How does a small protein grip a surface built largely from greasy side chains, with polar and charged groups scattered among them? It has to cover the hydrocarbon without stranding those groups away from water. That is the problem posed by this mostly helical site on a 4-vinyl reductase 4VR domain-containing protein from unclassified Deltaproteobacteria. Nothing here is measured: structures and outcomes alike are computed predictions.

The target: MKPRTELDVSSEDHQKAFTETSFLLEILTKTIGNVVGRSAPSLGVNAGRQMAKRMPIYLKDPELPEVLAAIANQMKAGFEIEYVCDETGAELSINRCTIREVCQNRGLALGEQTCTMFHYYLAGIAAELHGCATRPGDAAVGEECKFRLTSGRRLR

The starting binder, a 63-residue miniprotein: NPPSDVLSFKFMLIEELLEHTGGDKKKAQRIVDSLISQFEKQGALTDEIRRRIEAIFERYISR

Here is the predicted structure of the unmutated complex.
């Protein structure tokens, strides 16, 4: 049930691009694993850190809740991210995830490596904005994706 | 159109994958050729995506 915001011809073109994006992401994640092996998590984190530098998010000495609010707002088109912060980090719930929806709509299996890579990417974004090392915990993958982000030592 | 957030994730991963080669331009070329070949084999490569990947590669090797 996707919203129709464009002409029917335009809808067919968008559907093709959507399908191609799904295949590309799975292929890319497998390629990354093959090329970098056990370094794949750090590659994901670095990708997130670099993306954070390009986002229009400007925070001065923020606390983690402010960081996560900014991330959730920035990425709301493709993701519905909720969070509960505590002394050591946050529990995240991704209640709507475009990556998962695309795979389900196409009958594609969502690879654990793809989800894990995305969680490391989010951790990288959070680390860069927050200024502290950040890593994701193991995820419970189902209708929602739930995982913990743990904040560590200050990086700068 | 896919949300820009998913596109950004994908292309940032490609950028970082090339950075992992540590300036080894020959290895970076092999990675790009492999990605494009696999995407083509699956029918998953549009002209726009190809151009974006090639632009990322060209920026990488020009440094």
């Amino acid at each position: 049930m996707k919203p129709r915001t464009e002409l029917d011809v335009s809808s067919e073109d968008h559907q093709k691009a959507f399908t191609e994006t799904s295949f590309l992401l799975e292929i890319l994640t497998k390629t990354i694993g093959n090329v970098v092996g056990r370094s794949a998590p750090s590659l994901g984190v670095n990708a997130g850190r670099q993306m954070a530098k390009r986002m229009p998010i400007y925070l001065k000495d923020p606390e983690l809740p402010e960081v996560l609010a900014a991330i959730a707002n920035q990425m709301k088109a493709g993701f519905e991210i909720e969070y509960v912060c505590d002394e050591t980090g946050a529990e995240l719930s991704i209640n709507r995830c475009t990556i998962r929806e695309v795979c389900q709509n196409r009958g594609l299996a969502l690879g654990e490596q793809t989800c894990t890579m995305f969680h490391y990417y989010l951790a990288g974004i959070a680390a860069e904005l927050h200024g502290c090392a950040t890593r994701p915990g193991d995820a419970a993958v189902g209708e929602e994706c739930k995982f913990r982000l743990t904040s560590g030592r200050r990086l700068r | 159109n896919p949300p820009s957030d998913v596109l950004s994730f994908k292309f940032m991963l490609i950028e970082e994958l090339l950075e992992h080669t540590g300036g080894d331009k020959k290895k970076a070329q092999r990675i790009v050729d492999s990605l494009i070949s696999q995407f083509e084999k699956q029918g998953a490569l549009t002209d726009e995506i190809r151009r974006r990947i090639e632009a990322i590669f060209e920026r990488y090797i020009s440094r």

Each design mutates the best binder so far, called the reference, and is compared with it.

## Design 1

What would you anticipate from p.Glu16Pro with p.Gly43Ala? A large decline in predicted binding. The binder's Glu16, in its first helix, lies against target Leu43, Asn46 and Ala47, while its loop residue Gly43 only grazes target Glu20. The variant cannot be placed reliably. Proline disrupts helices and is the natural suspect, though the mutations are not separated.

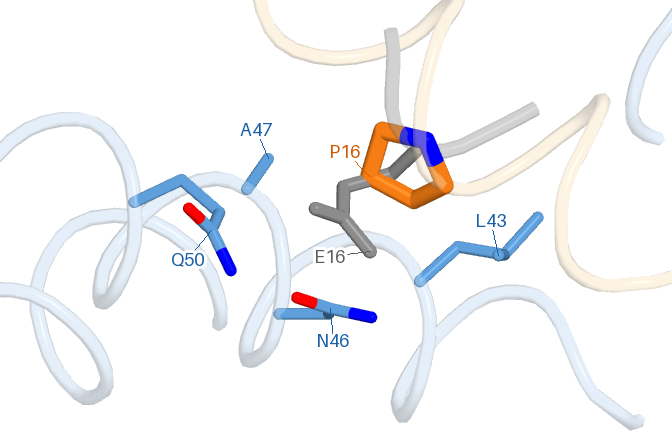
The p.Glu16Pro site, with the old side chain gray, the new one orange, and target Leu43, Asn46, Ala47 and Gln50 blue. Here and below, any dashes link polar atoms that lie close in one sampled model; only those that persist from model to model count as bonds in the text.

## Design 2

Are p.Phe9Pro and p.Leu13Phe likely to make the binder stickier? No, it is predicted to be far less sticky. In the first helix, Phe9 nestles among target Leu25, Ile99, Met117, Phe118 and Tyr121, and Leu13 meets target Leu28 and Ile32. No dependable complex emerges. Losing the ring, distorting the helix or crowding position 13 could each be responsible.

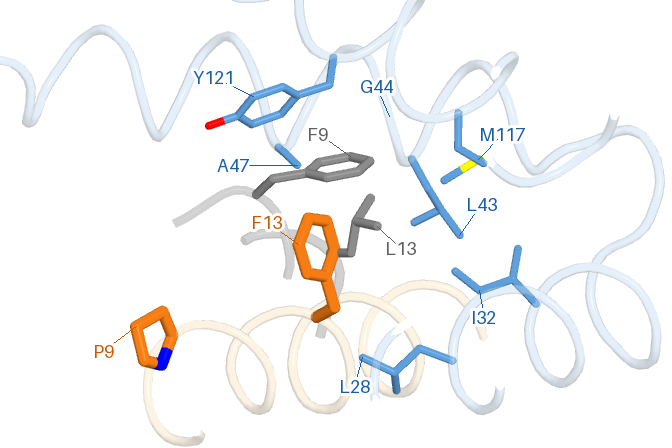
The p.Phe9Pro and p.Leu13Phe sites near target Leu28, Ile32, Met117 and Tyr121.

## Design 3

Does p.His20Ala leave the target bound more firmly? No, much less firmly in the model. The binder's His20 rests on target Val36, and with alanine the binding position becomes uncertain. A methyl group probably cannot reach as far, although so modest a contact hardly explains so large a loss.

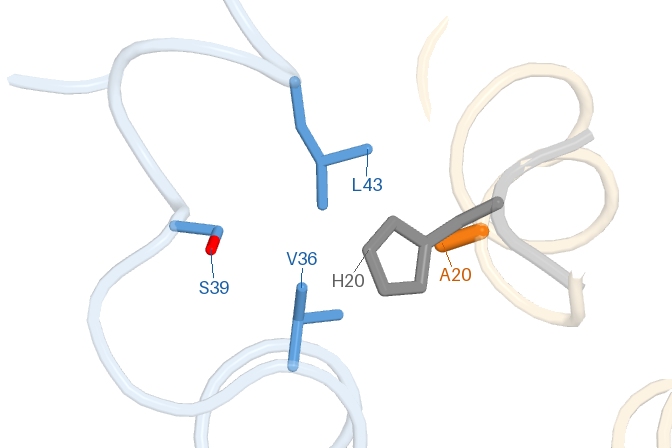
The p.His20Ala site beside target Val36, Ser39 and Leu43.

## Design 4

Is the variant with p.Glu16Gly and p.Leu35Phe stronger or weaker? Far weaker, by prediction. Glycine removes the side chain at binder position 16 and tends to loosen helices. Phenylalanine adds bulk to the second helix, where Leu35 fits against target Leu28 and Thr31. Either could explain why no convincing arrangement is found.

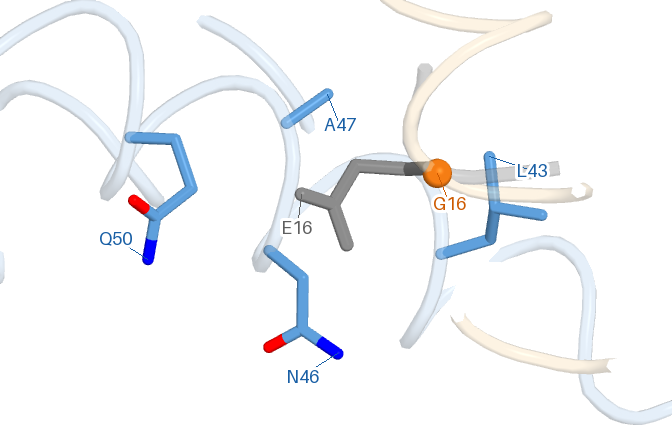
The p.Glu16Gly variant laid onto the earlier pose, near target Leu43, Asn46 and Ala47.

## Design 5

Does p.Leu17Gln push affinity up or down? Predicted affinity goes sharply down. The binder's Leu17 sits among target Ile32, Val35 and Leu43, and with glutamine the docking becomes unreliable. These greasy neighbors offer an amide no hydrogen bonds, so burying it is probably costly.

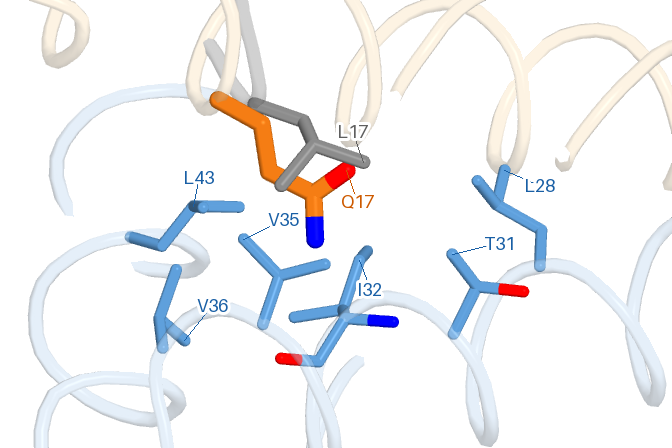
The p.Leu17Gln variant laid onto the earlier pose, near target Ile32, Val35 and Leu43.

## Design 6

Will the target be bound less tightly after p.Pro3Val? No, about as tightly, the model suggests. The binder's Pro3 touches target Ala77, Gly78 and Thr98. Valine turns to target Ala17 and Phe18 instead, while binder Pro2 picks up Ala77. This tip of the helix seems able to trade partners. The starting binder remains the reference.

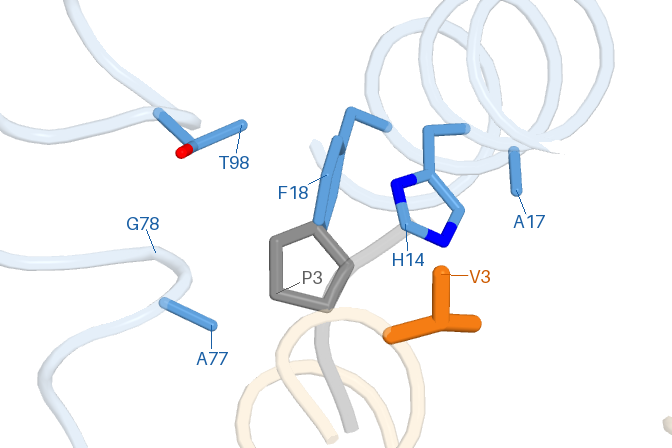
The p.Pro3Val site with target Ala17, Phe18, Ala77, Gly78 and Thr98.

## Design 7

What would you expect of p.Glu16Gln? A steep decline in computed binding. Glutamine keeps nearly the shape that lies against target Leu43, Asn46 and Ala47, yet no trustworthy complex forms. This suggests that the negative charge matters, although Glu16 shows no salt bridge to explain why.

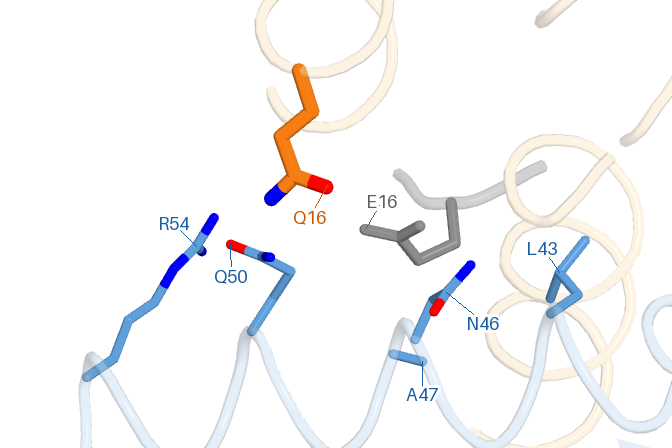
The p.Glu16Gln variant laid onto the earlier pose, near target Leu43, Asn46, Ala47 and Arg54.

## Design 8

Is p.Leu13Ala likely to make the binder stickier? No, far less sticky in the prediction, which finds no settled placement. The binder's Leu13 covers target Leu28 and Ile32, and alanine presumably leaves a hollow there. With the earlier phenylalanine design, this hints that medium size suits the position.

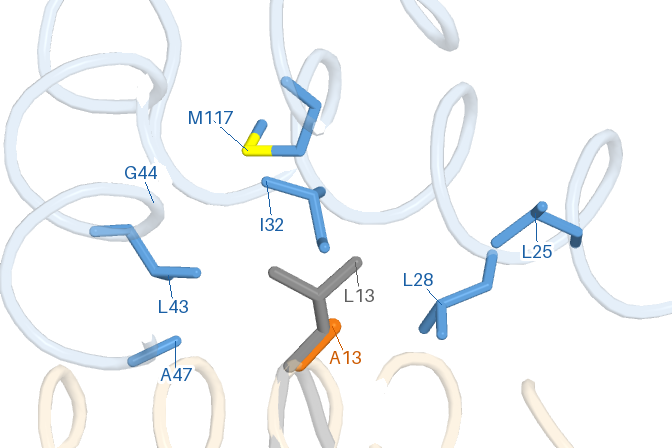
The p.Leu13Ala variant laid onto the earlier pose, near target Leu28, Ile32 and Met117.

## Design 9

Do p.Ile14Val and p.Phe39Tyr leave the target held more firmly? No, the modelled hold is much weaker. Valine shortens the binder's reach toward target Leu28, while tyrosine adds a hydroxyl to the second-helix ring lying on target Leu24 and Ile27. The complex becomes doubtful, and we cannot tell which mutation is responsible.

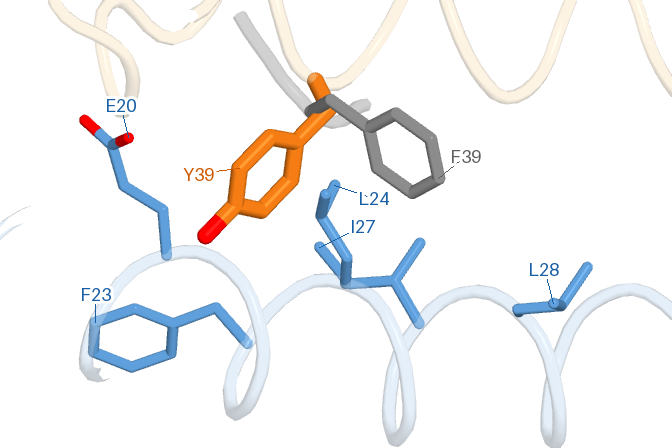
The p.Phe39Tyr site, laid onto the earlier pose, near target Phe23, Leu24 and Ile27.

## Design 10

Is the p.Lys10Ser variant stronger or weaker than the reference? Stronger, the model predicts. Both side chains touch target Leu24 from the first helix. Elsewhere, binder Pro3 gains target Ala17 and binder Ala44 loses target Leu24. These shifts do not explain the gain, but removing a long, charged side chain from greasy surroundings may. This design becomes the reference.

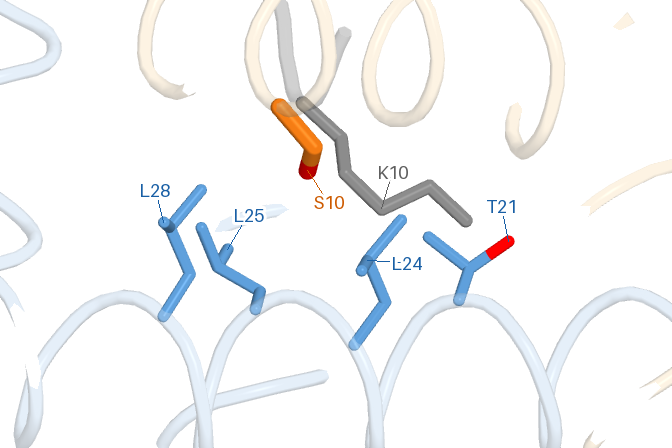
The p.Lys10Ser site beside target Thr21, Leu24, Leu25 and Leu28.

## Design 11

Do p.Asp5Met and p.Ala44Asn push affinity up or down? Neither, going by the prediction. Methionine keeps aspartate's contacts with target Met75 and Phe79 and adds Ala77, while asparagine in the binder's loop lets go of target Phe23. A gain may cancel a loss, or both may be minor. Neither mutation is kept.

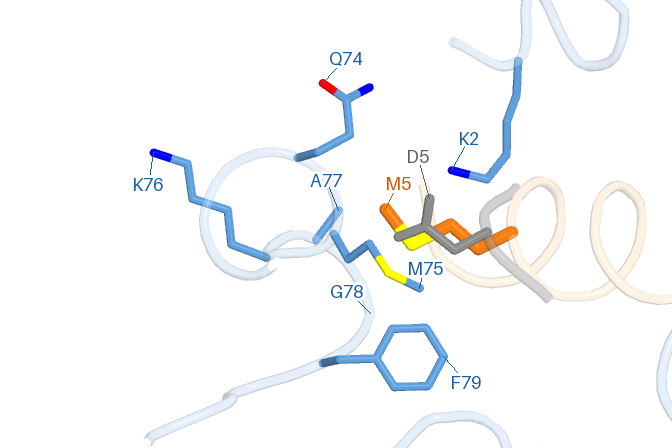
The p.Asp5Met site beside target Met75, Ala77, Gly78 and Phe79.

## Design 12

Will the target be bound less tightly after p.Ser10Leu and p.Met12Leu? No, predicted binding is about equal. Binder Leu10 extends beyond target Leu24 to Leu25 and Leu28. Binder Leu12 retains target Ala47 and Met51 but gives up methionine's reach to Gln50 and Arg54. The added greasy contact brings no net benefit, and the reference stands.

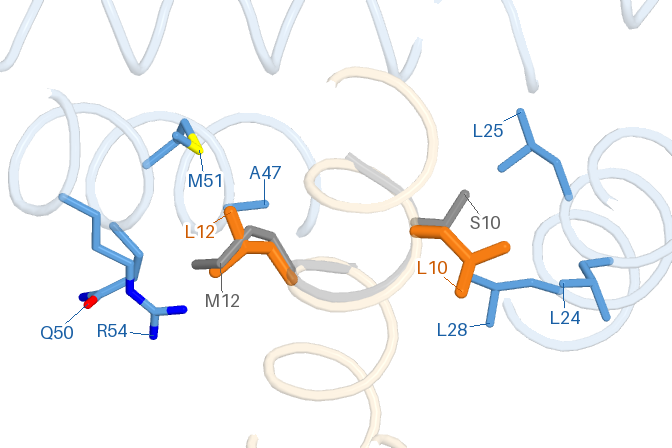
The p.Ser10Leu and p.Met12Leu sites with target Leu24, Leu25, Leu28, Ala47 and Met51.

## Design 13

What outcome would you anticipate for p.Glu16Asp? A decline in predicted binding. Aspartate still meets target Leu43, Asn46 and Ala47, and even adds hydrogen bonds to Asn46 and the backbone of Ala47, so the contacts do not explain the loss. Its charge may preserve the placement that glutamine loses, while its shorter side chain suits a helix less well.

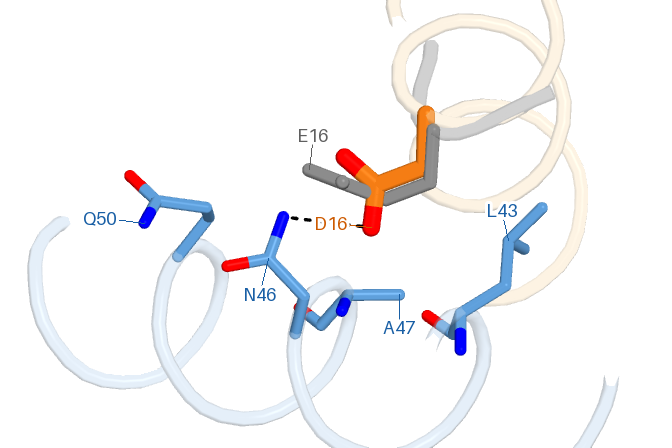
The p.Glu16Asp site with target Leu43, Asn46, Ala47 and Gln50.

## Design 14

Are p.Met12Leu and p.Phe39Leu likely to make the binder stickier? Yes, the model expects so. Binder Leu12 again confines itself to target Ala47 and Met51, binder Leu39 keeps the ring's contacts with target Leu24 and Ile27, and binder Ala44 gains target Glu20. Compact leucines may fit more easily, but neither is tested alone, so the pair shares the credit. Both join Ser10 in the new reference.

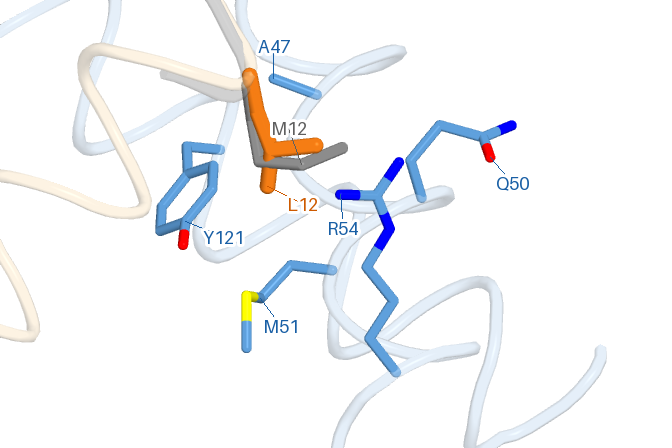
The p.Met12Leu site with target Ala47, Gln50, Met51 and Arg54.

## Design 15

Do p.Glu15Arg and p.Ala44Val leave the target bound more firmly? No, about as firmly in the calculation. The binder's Glu15 forms a salt bridge with target Arg54, and arginine puts a like charge there instead. Valine keeps the loop against target Glu20 and Phe23. Perhaps water screens the repulsion, but the salt bridge appears dispensable. The reference is unchanged.

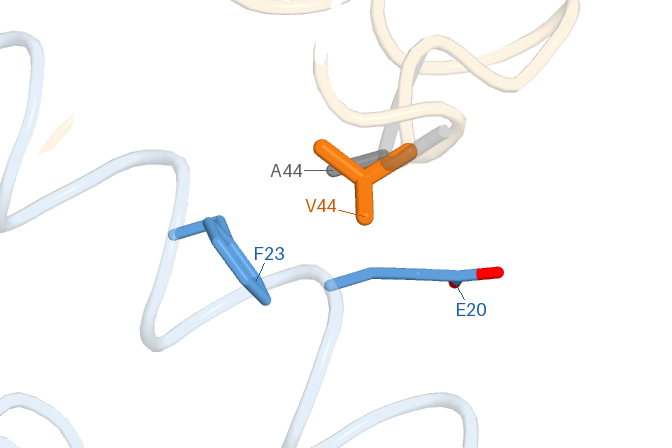
The p.Ala44Val site beside target Glu20 and Phe23.

## Design 16

Is the variant with p.Ser10Asp and p.Leu39Glu stronger or weaker? Much weaker, by prediction. Binder Asp10 touches target Leu24 and now Leu25, while binder Glu39 adds target Phe23 to Leu24 and Ile27. Contacts grow, but they press carboxylates against hydrocarbon, probably at a high cost in lost hydration. Either mutation or both may be responsible.

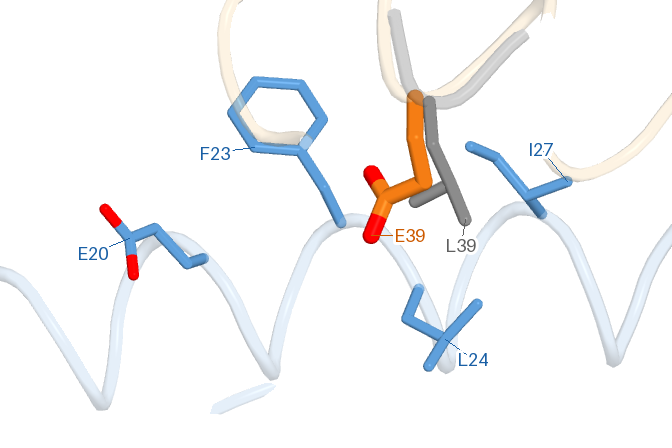
The p.Leu39Glu site with target Glu20, Phe23, Leu24 and Ile27.

## Design 17

Do p.Gln42Glu and p.Ala44Val push affinity up or down? Neither, it seems from the model. Like glutamine, binder Glu42 touches target Phe23, and binder Val44 keeps target Glu20 and Phe23. At the interface's edge, the new charge can probably stay in water. Neither mutation is carried forward.

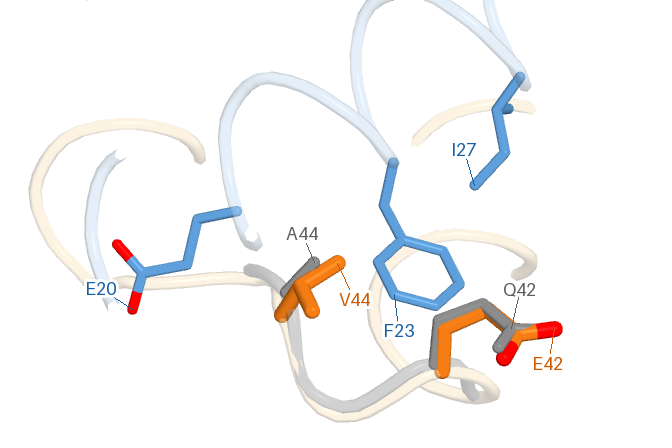
The p.Gln42Glu and p.Ala44Val sites with target Glu20, Phe23 and Ile27.

## What this target wants

The best binder is design 14, carrying p.Lys10Ser, p.Met12Leu and p.Phe39Leu. Its interface is confidently modelled, and its predicted binding is far better than the starting binder's.

Its sequence: NPPSDVLSFSFLLIEELLEHTGGDKKKAQRIVDSLISQLEKQGALTDEIRRRIEAIFERYISR

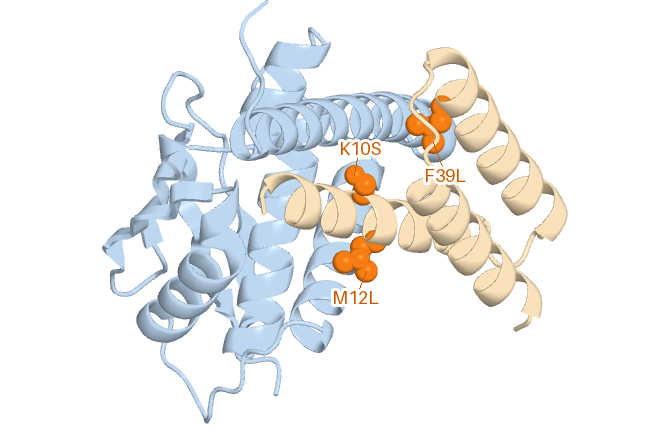
The final complex, with the target pale blue, the binder pale orange, and side chains that differ from the start as orange spheres.

The predictions favor a hydrophobic stripe along the binder's first helix: Phe9 in the cluster around target Phe118 and Tyr121, and Leu13 and Leu17 around target Ile32. Binder Ile14, Leu35 and Leu39 extend this cover over target Leu24, Ile27 and Leu28. Single mutations support keeping Leu13, Leu17, His20 and Glu16, whose charge and length both seem to count. The case for Phe9, Ile14 and Leu35 rests on contacts and paired mutations.

The predictions also favor an uncharged residue, such as serine, at binder position 10, and leucines together at 12 and 39. Positions 3, 5, 15, 42 and 44 appear tolerant. They argue against proline or glycine in the middle of the first helix, shrinking the core side chains at 13 and 20, and placing polar or charged groups against the target's central greasy patch, however many contacts those add.